# Mutating a minibinder against an acyl carrier protein

The target is an acyl carrier protein from Actinomycetes.

Target sequence: MSTDVATAAETVRRIWTEVLGDAPGNGAGATFFESGGESITATRLVIRIEEELGAEIEVGDIFEEDPTLESLVRLVGARSGGSEVTP

Starting binder sequence: SENEEVLEKLIRILRNLAERRPEFEDPVEEIEERLRELAEEGASIDDLLDLLIKDLIGLWRALKRNGEDVEAVREALRELKEVVREADRR

A model of the two together, with the target as the first chain:
Amino acid sequence: MSTDVATAAETVRRIWTEVLGDAPGNGAGATFFESGGESITATRLVIRIEEELGAEIEVGDIFEEDPTLESLVRLVGARSGGSEVTP
Amino acid sequence: SENEEVLEKLIRILRNLAERRPEFEDPVEEIEERLRELAEEGASIDDLLDLLIKDLIGLWRALKRNGEDVEAVREALRELKEVVREADRR
């Protein structure tokens, strides 16, 4: 029960913070680009998510969706095929 | 140099894009010229990467606006993602 969604969400939040760094407007509810995201930081975000969570997010997905942190967590979960990946 | 190696990878991505979508030949040439100018001016690797990402997104948005398939530009963005990954490992 406590092994999947919360851990992925914590990881996504950490990556978001690391990638956006000192960017202003990184509060809850702001979208990636409203939080100071840029083209190269969107690319780094995608790379980190793939490396740490195995979720295949495309760079174009970030530009198309302009996600909030919360919606990015949902997108990552959807791309991971659910909450029970334990190979 | 490392900037020259990155520049050549970015130009290859652009040429691959023009091969897949010949209608992009003119904008690809313009982007290539801007990348070469920035590199000659001593632009950082991050500046070169950022320019290409922004320009590719511009092409992607133009295709979406016209209801056209974005896969050629999506492929170019995937190639560029790998260049960023390699550059960041150093």

All structures and outcomes here are computed predictions, and none has been tested by experiment.

## Charged side chains and the middle of helix 3

The first mutant carries D46R, K64Y and D88S, and comes out behind the starting sequence in the prediction. Binder Asp46 and Asp88 both form salt bridges with target Arg44, and neither Arg46 nor Ser88 makes a substantial contact in their place. Binder Tyr64 rests against target Glu64 but lacks the lysine's charge. Lost charge pairing probably explains the result, and the starting design remains the parent sequence.

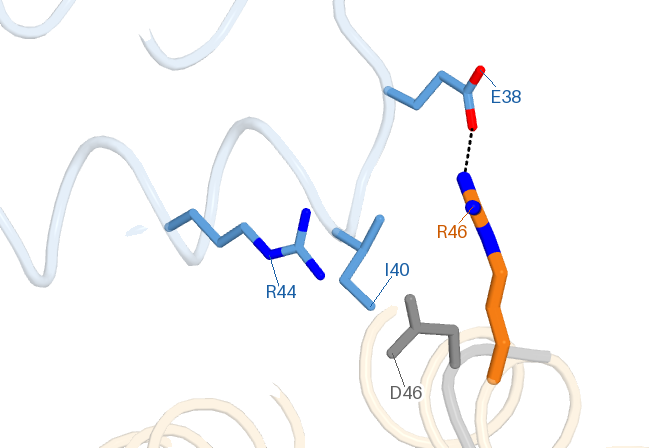
D46R near target Glu38, Ile40 and Arg44, with the old side chain in gray, the new one in orange and target residues in blue. These views use one predicted model apiece and draw its polar contacts as dashes; the description keeps to bonds found in a majority of the models.

With E2M, A39F and D50E, computed binding is about unchanged. Binder positions 2 and 39 have no consistent contact with the target before or after. At binder position 50, the longer glutamate reaches target Ser39 but, like the aspartate, holds a negative charge near target Glu38. None of these mutations is kept.

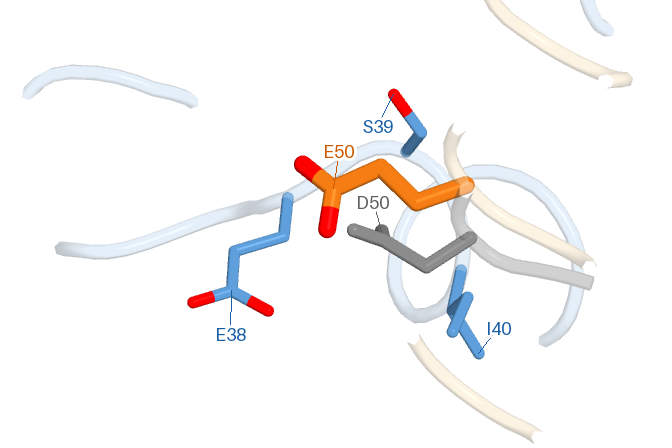
D50E beside target Glu38, Ser39 and Ile40.

The pair I53Y and R78N is expected to hurt. Binder Ile53, on helix 3, fits against target Ser39, Ile40 and Phe63. Tyrosine gives up the last two, meeting target Val59 and hydrogen bonding to target Thr43 instead. On helix 4, binder Asn78 loses the arginine's salt bridge to target Glu58. Either change could account for the loss.

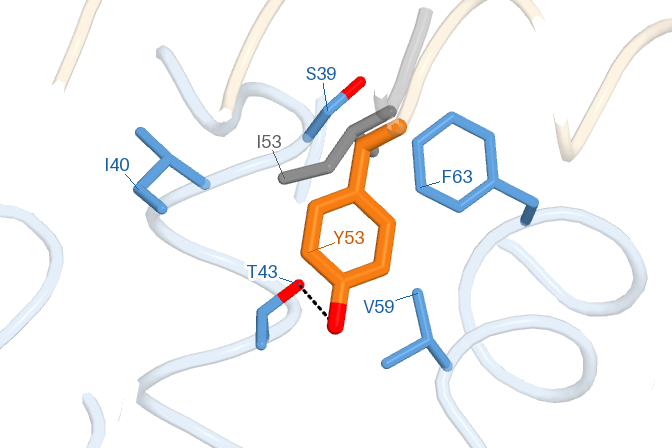
I53Y among target Ser39, Ile40, Thr43, Val59 and Phe63.

Combining D50E, R61A and K64E leaves the prediction roughly level, so the parent sequence stays. Binder Glu50 adds a hydrogen bond to the backbone of target Ile40, and Ala61 gives up only a glancing contact with target Phe63. K64E replaces a salt bridge to target Glu64 with a like charge. That bridge may matter little, or its loss may be offset by the other changes.

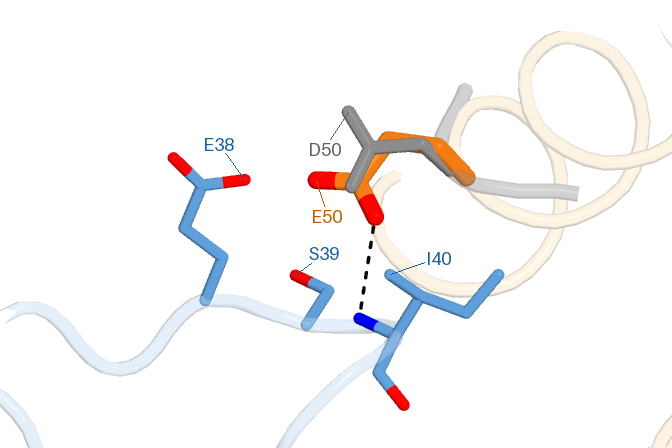
D50E with target Glu38, Ser39 and Ile40.

D50E with I57L gives no clear predicted change. Binder Glu50 hydrogen bonds to the backbone of target Ser39 and Ile40, while binder Leu57 keeps target Phe63 and adds target Val59. Binder Trp60 also gains a hydrogen bond to target Glu64. The added contacts bring no evident benefit, and the pair is set aside.

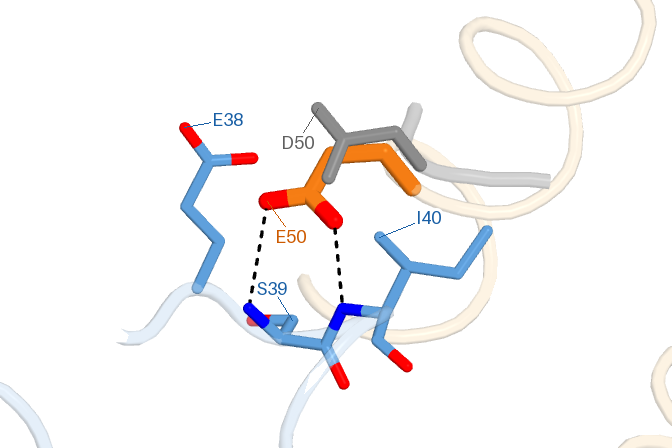
D50E next to the target's Glu38, Ser39 and Ile40.

For D46T and R74H, computed binding holds about steady, and neither is carried forward. Binder Thr46 only grazes target Arg44, where the aspartate made a salt bridge, and binder His74 drops a faint contact with target Glu58. The bridge from position 46 therefore looks dispensable, perhaps because binder Asp88 pairs with the same arginine.

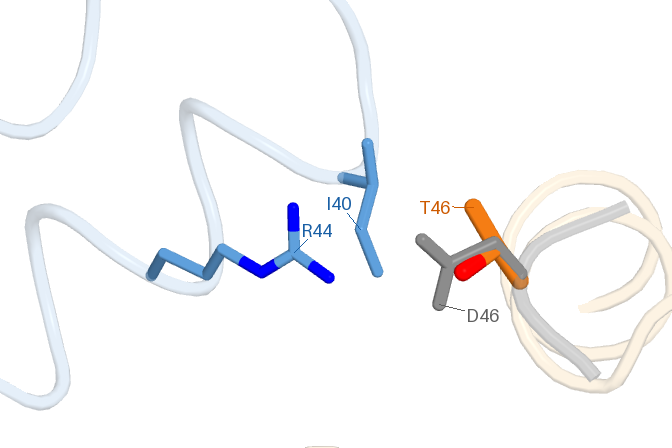
D46T near target Ile40 and Arg44.

## The face formed by helices 3 and 4

K54P, R74W and L77Q together give a predicted loss. Contacts actually increase: binder Pro54 meets target Ser39, binder Trp74 lies against target Glu58, and binder Gln77 hydrogen bonds to the backbone of target Gly60. These do not explain the outcome. One possible cost is the proline within helix 3, since it lacks the backbone NH that helical hydrogen bonding needs.

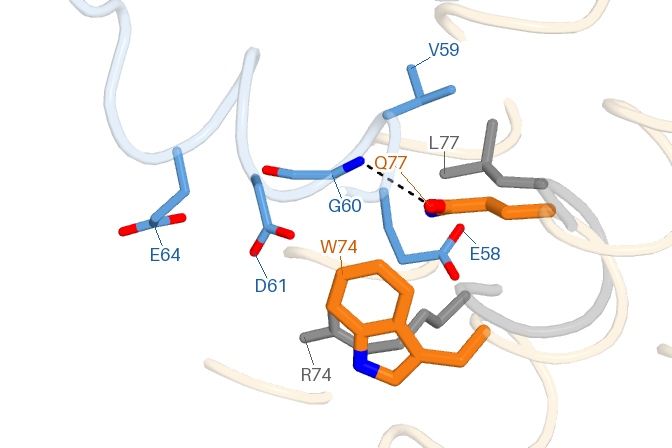
R74W and L77Q with target Glu58, Val59, Gly60, Asp61 and Glu64.

The mutant with D46F, D50F and D88H falls far behind in the prediction. It has no reliable placement on the target, so its new contacts cannot be read. It removes both aspartates that paired with target Arg44 and adds bulky rings to helix 3, which plausibly combines lost attraction with crowding.

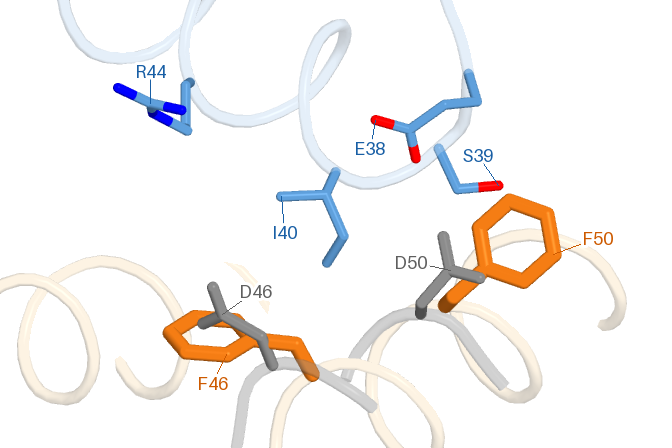
D50F and D46F with target Glu38, Ser39, Ile40 and Arg44.

With I53K and R85K, computed binding goes down sharply, and the binder's position becomes uncertain. R85K preserves the positive charge that faced target Glu50 and Glu51. I53K is the likelier cause, as it puts a charge where isoleucine met the nonpolar target Ile40 and Phe63, though this mutant cannot separate the two.

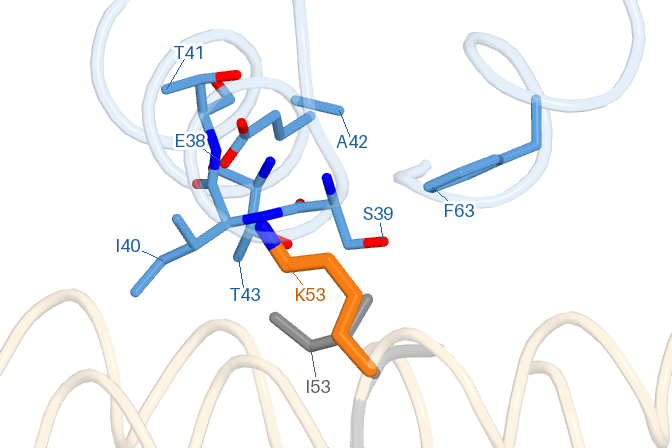
I53K, laid onto the pose of the parent sequence, near target Ser39, Ile40, Thr43 and Phe63.

L49R, I53L and R85Y are expected to hurt badly, and no dependable complex emerges. In the parent sequence, binder Leu49 and Ile53 both cover target Ile40, while binder Arg85 pairs with target Glu50 and Glu51. The mutations probably disturb the nonpolar patch and the charge pairing at once.

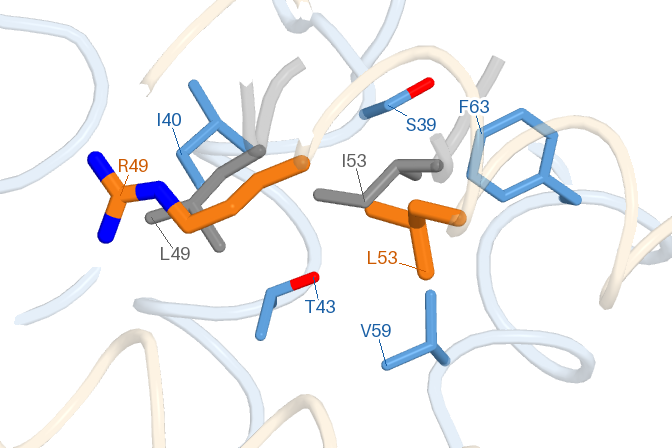
I53L and L49R with target Ser39, Ile40, Thr43, Val59 and Phe63.

Pairing I57L with R85P brings a large predicted loss, again without a trustworthy placement. I57L was tolerated alongside D50E, so suspicion falls on the proline. It removes the charge that binder Arg85 offered to target Glu50 and Glu51, and it may also distort helix 4.

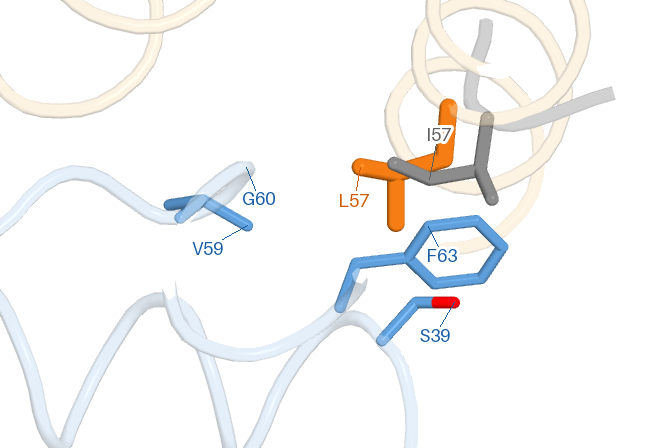
I57L near target Ser39, Val59, Gly60 and Phe63.

## The salt bridges of helix 4

K81R with D88Q comes out behind in the prediction. Binder Arg81 keeps the lysine's contacts with target Ile47 and Glu50 and adds a hydrogen bond to the backbone of target Ile57. Binder Gln88 still touches target Arg44 but cannot form a salt bridge, and binder Trp60 loses its packing with target Glu64. These losses seem to outweigh the new bond.

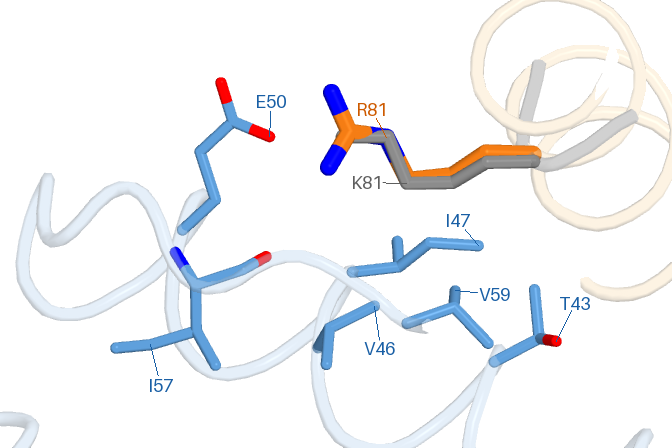
K81R among target Thr43, Ile47, Glu50 and Ile57.

Under R78W and R85S, computed binding goes down. Binder Trp78 finds no steady partner to replace the salt bridge with target Glu58. Binder Ser85 stays against target Ile47 but loses the bridges to target Glu50 and Glu51. Removing positive charge opposite this acidic surface is the likely cost.

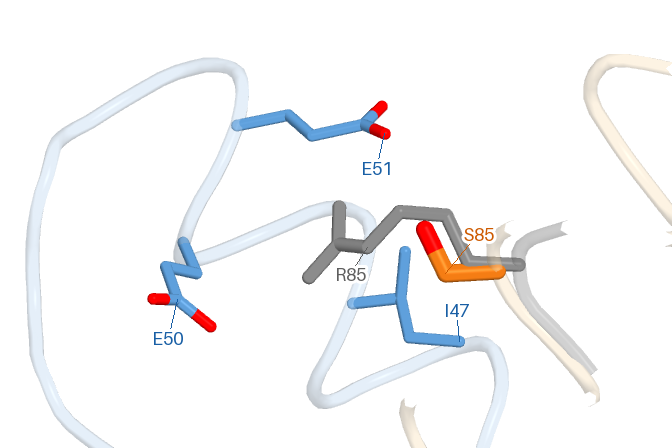
R85S facing target Ile47, Glu50 and Glu51.

## Around target Ser39 and Ile40

The combination D50W, I53L and R89Y produces a large predicted loss. Binder Trp50 lies over target Ser39 and Ile40, but binder Leu53 retains only target Ser39, and binder Leu49 comes away from target Ile40. Binder position 89 remains marginal. The big indole may displace its neighbours, or leucine may fit the site less well than isoleucine.

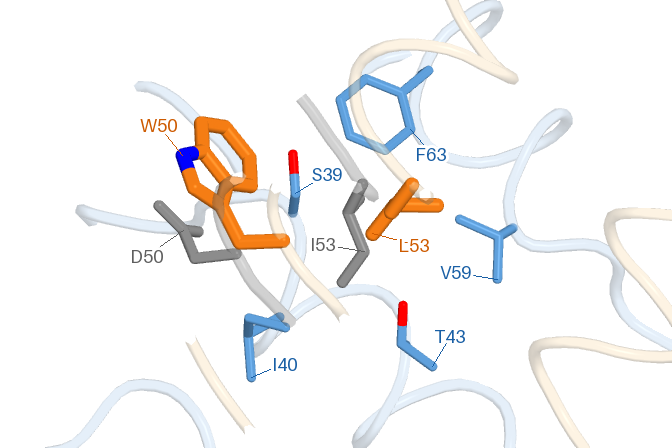
I53L and D50W with target Ser39, Ile40, Thr43, Val59 and Phe63.

D50L and I53F together are expected to hurt. Binder Leu50 removes the like charge near target Glu38 but hardly engages the surface. Binder Phe53 meets target Ser39 and Thr43 while losing target Ile40 and Phe63. The salt bridge from binder Asp46 and the contact between binder Trp60 and target Glu64 also go, suggesting that helix 3 sits differently.

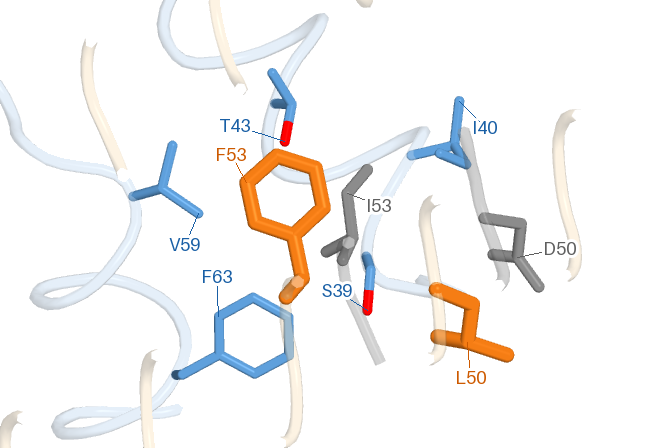
I53F and D50L among target Ser39, Ile40, Thr43, Val59 and Phe63.

The mutant with D46Y, R61L and R78K comes out ahead in the prediction. Binder Tyr46 trades the salt bridge with target Arg44 for packing against target Ile40, which binder Leu49 relinquishes. Binder Leu61 only brushes target Glu64, and binder Lys78 loses the bridge to target Glu58. Meanwhile binder Ile57 reaches target Val59, and binder Trp60 reaches target Glu58. A ring over a nonpolar side chain is a plausible benefit, but no mutation is isolated. All three enter the parent sequence.

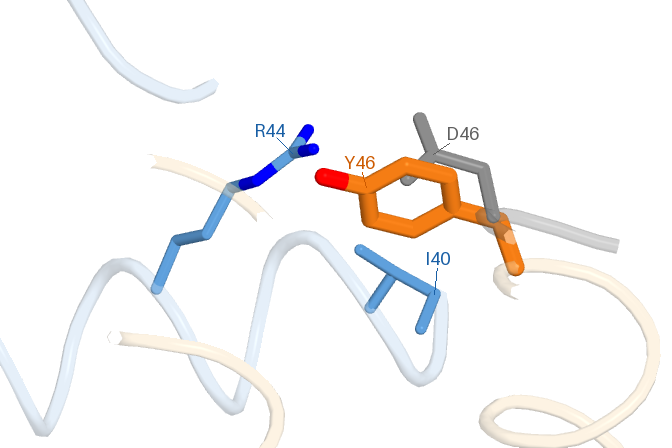
D46Y near target Ile40 and Arg44.

With Y46D and D50N on this new parent sequence, computed binding drops steeply. Binder Asp46 regains its bridge to target Arg44 and still touches target Ile40, whose backbone now hydrogen bonds with binder Asn50. Binder Leu49 returns to target Ile40, but binder Lys54 and Trp60 leave target Ser39 and Glu58, respectively. The contacts alone hardly explain so large a drop, though the missing ring may contribute. The parent sequence is unchanged.

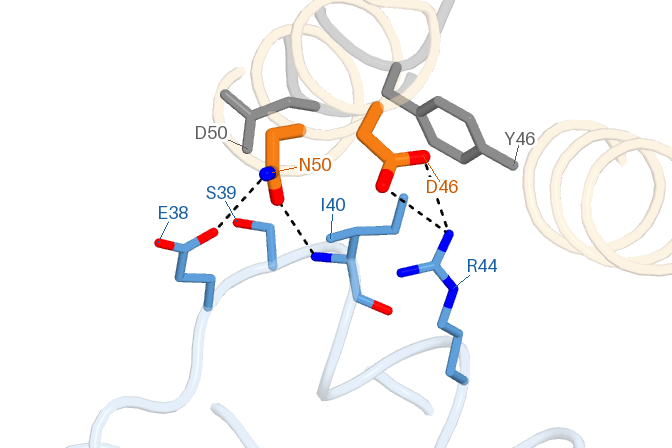
D50N and Y46D with target Glu38, Ser39, Ile40 and Arg44.

Combining D50N with I57G gives a predicted gain. Binder Asp50 hydrogen bonded to target Ser39 but sat near the negative target Glu38. Neutral Asn50 hydrogen bonds to both, and to the backbone of target Ser39 and Ile40. An amide can donate as well as accept hydrogen bonds, which probably suits this spot at the start of a target helix.

Binder Gly57 gives up the isoleucine's packing with target Val59 and Phe63, while binder Ile53 moves from target Ile40 to target Thr43 and Phe63. Binder Lys54 gains a backbone hydrogen bond to target Ser39. Both mutations are kept, although their shares cannot be separated. Because D50N also appears in the preceding loss, any benefit from it may depend on binder Tyr46, Gly57 or both.

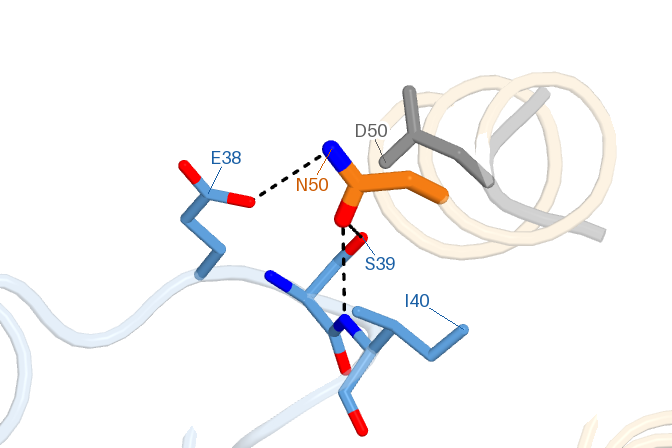
D50N beside target Glu38, Ser39 and Ile40.

## The whole interface

The best design carries D46Y, D50N, I57G, R61L and R78K. It comes out far ahead of the starting sequence in the prediction, with a confidently modelled interface.

Final binder sequence: SENEEVLEKLIRILRNLAERRPEFEDPVEEIEERLRELAEEGASIYDLLNLLIKDLGGLWLALKRNGEDVEAVREALKELKEVVREADRR

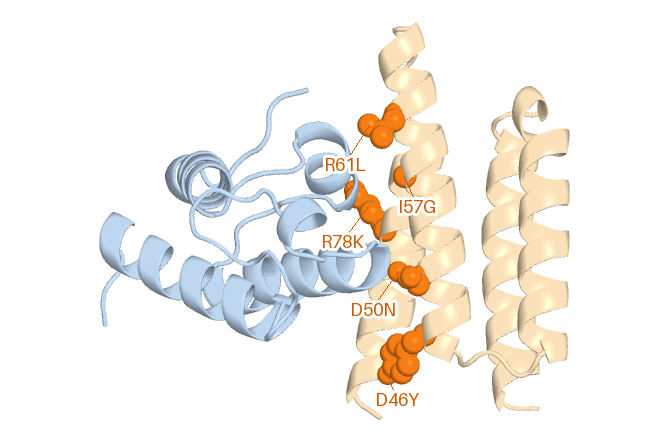
The final complex, with the target in pale blue, the binder in pale orange and side chains that differ from the start as orange spheres.

On binder helix 3, the predictions favor nonpolar cover for target Ile40, supplied in the final model by Tyr46 and Leu49, together with a neutral amide at position 50 for target Glu38, Ser39 and the adjoining backbone. They favor isoleucine at position 53, against target Ser39, Thr43 and Phe63: every mutant replacing it falls behind, though each carries other changes. Farther along, binder Leu61 covers target Phe63, binder Trp60 and Lys64 engage target Glu64, and position 57 can do without a side chain in this setting.

On binder helix 4, they favor complementary charges around a nonpolar centre, where Val84 meets target Ile40, Thr43 and Ile47. Binder Lys81 pairs with target Glu50, binder Arg85 with target Glu50 and Glu51, and binder Asp88 with target Arg44. Binder Arg74 and Leu77 meet target Glu58 and Val59, respectively, while the original salt bridges from binder positions 46 and 78 appear expendable.

The predictions argue against charge at binder positions 49 and 53, large nonpolar groups at 50, proline within either contact helix, and removing the charges at 85 and 88.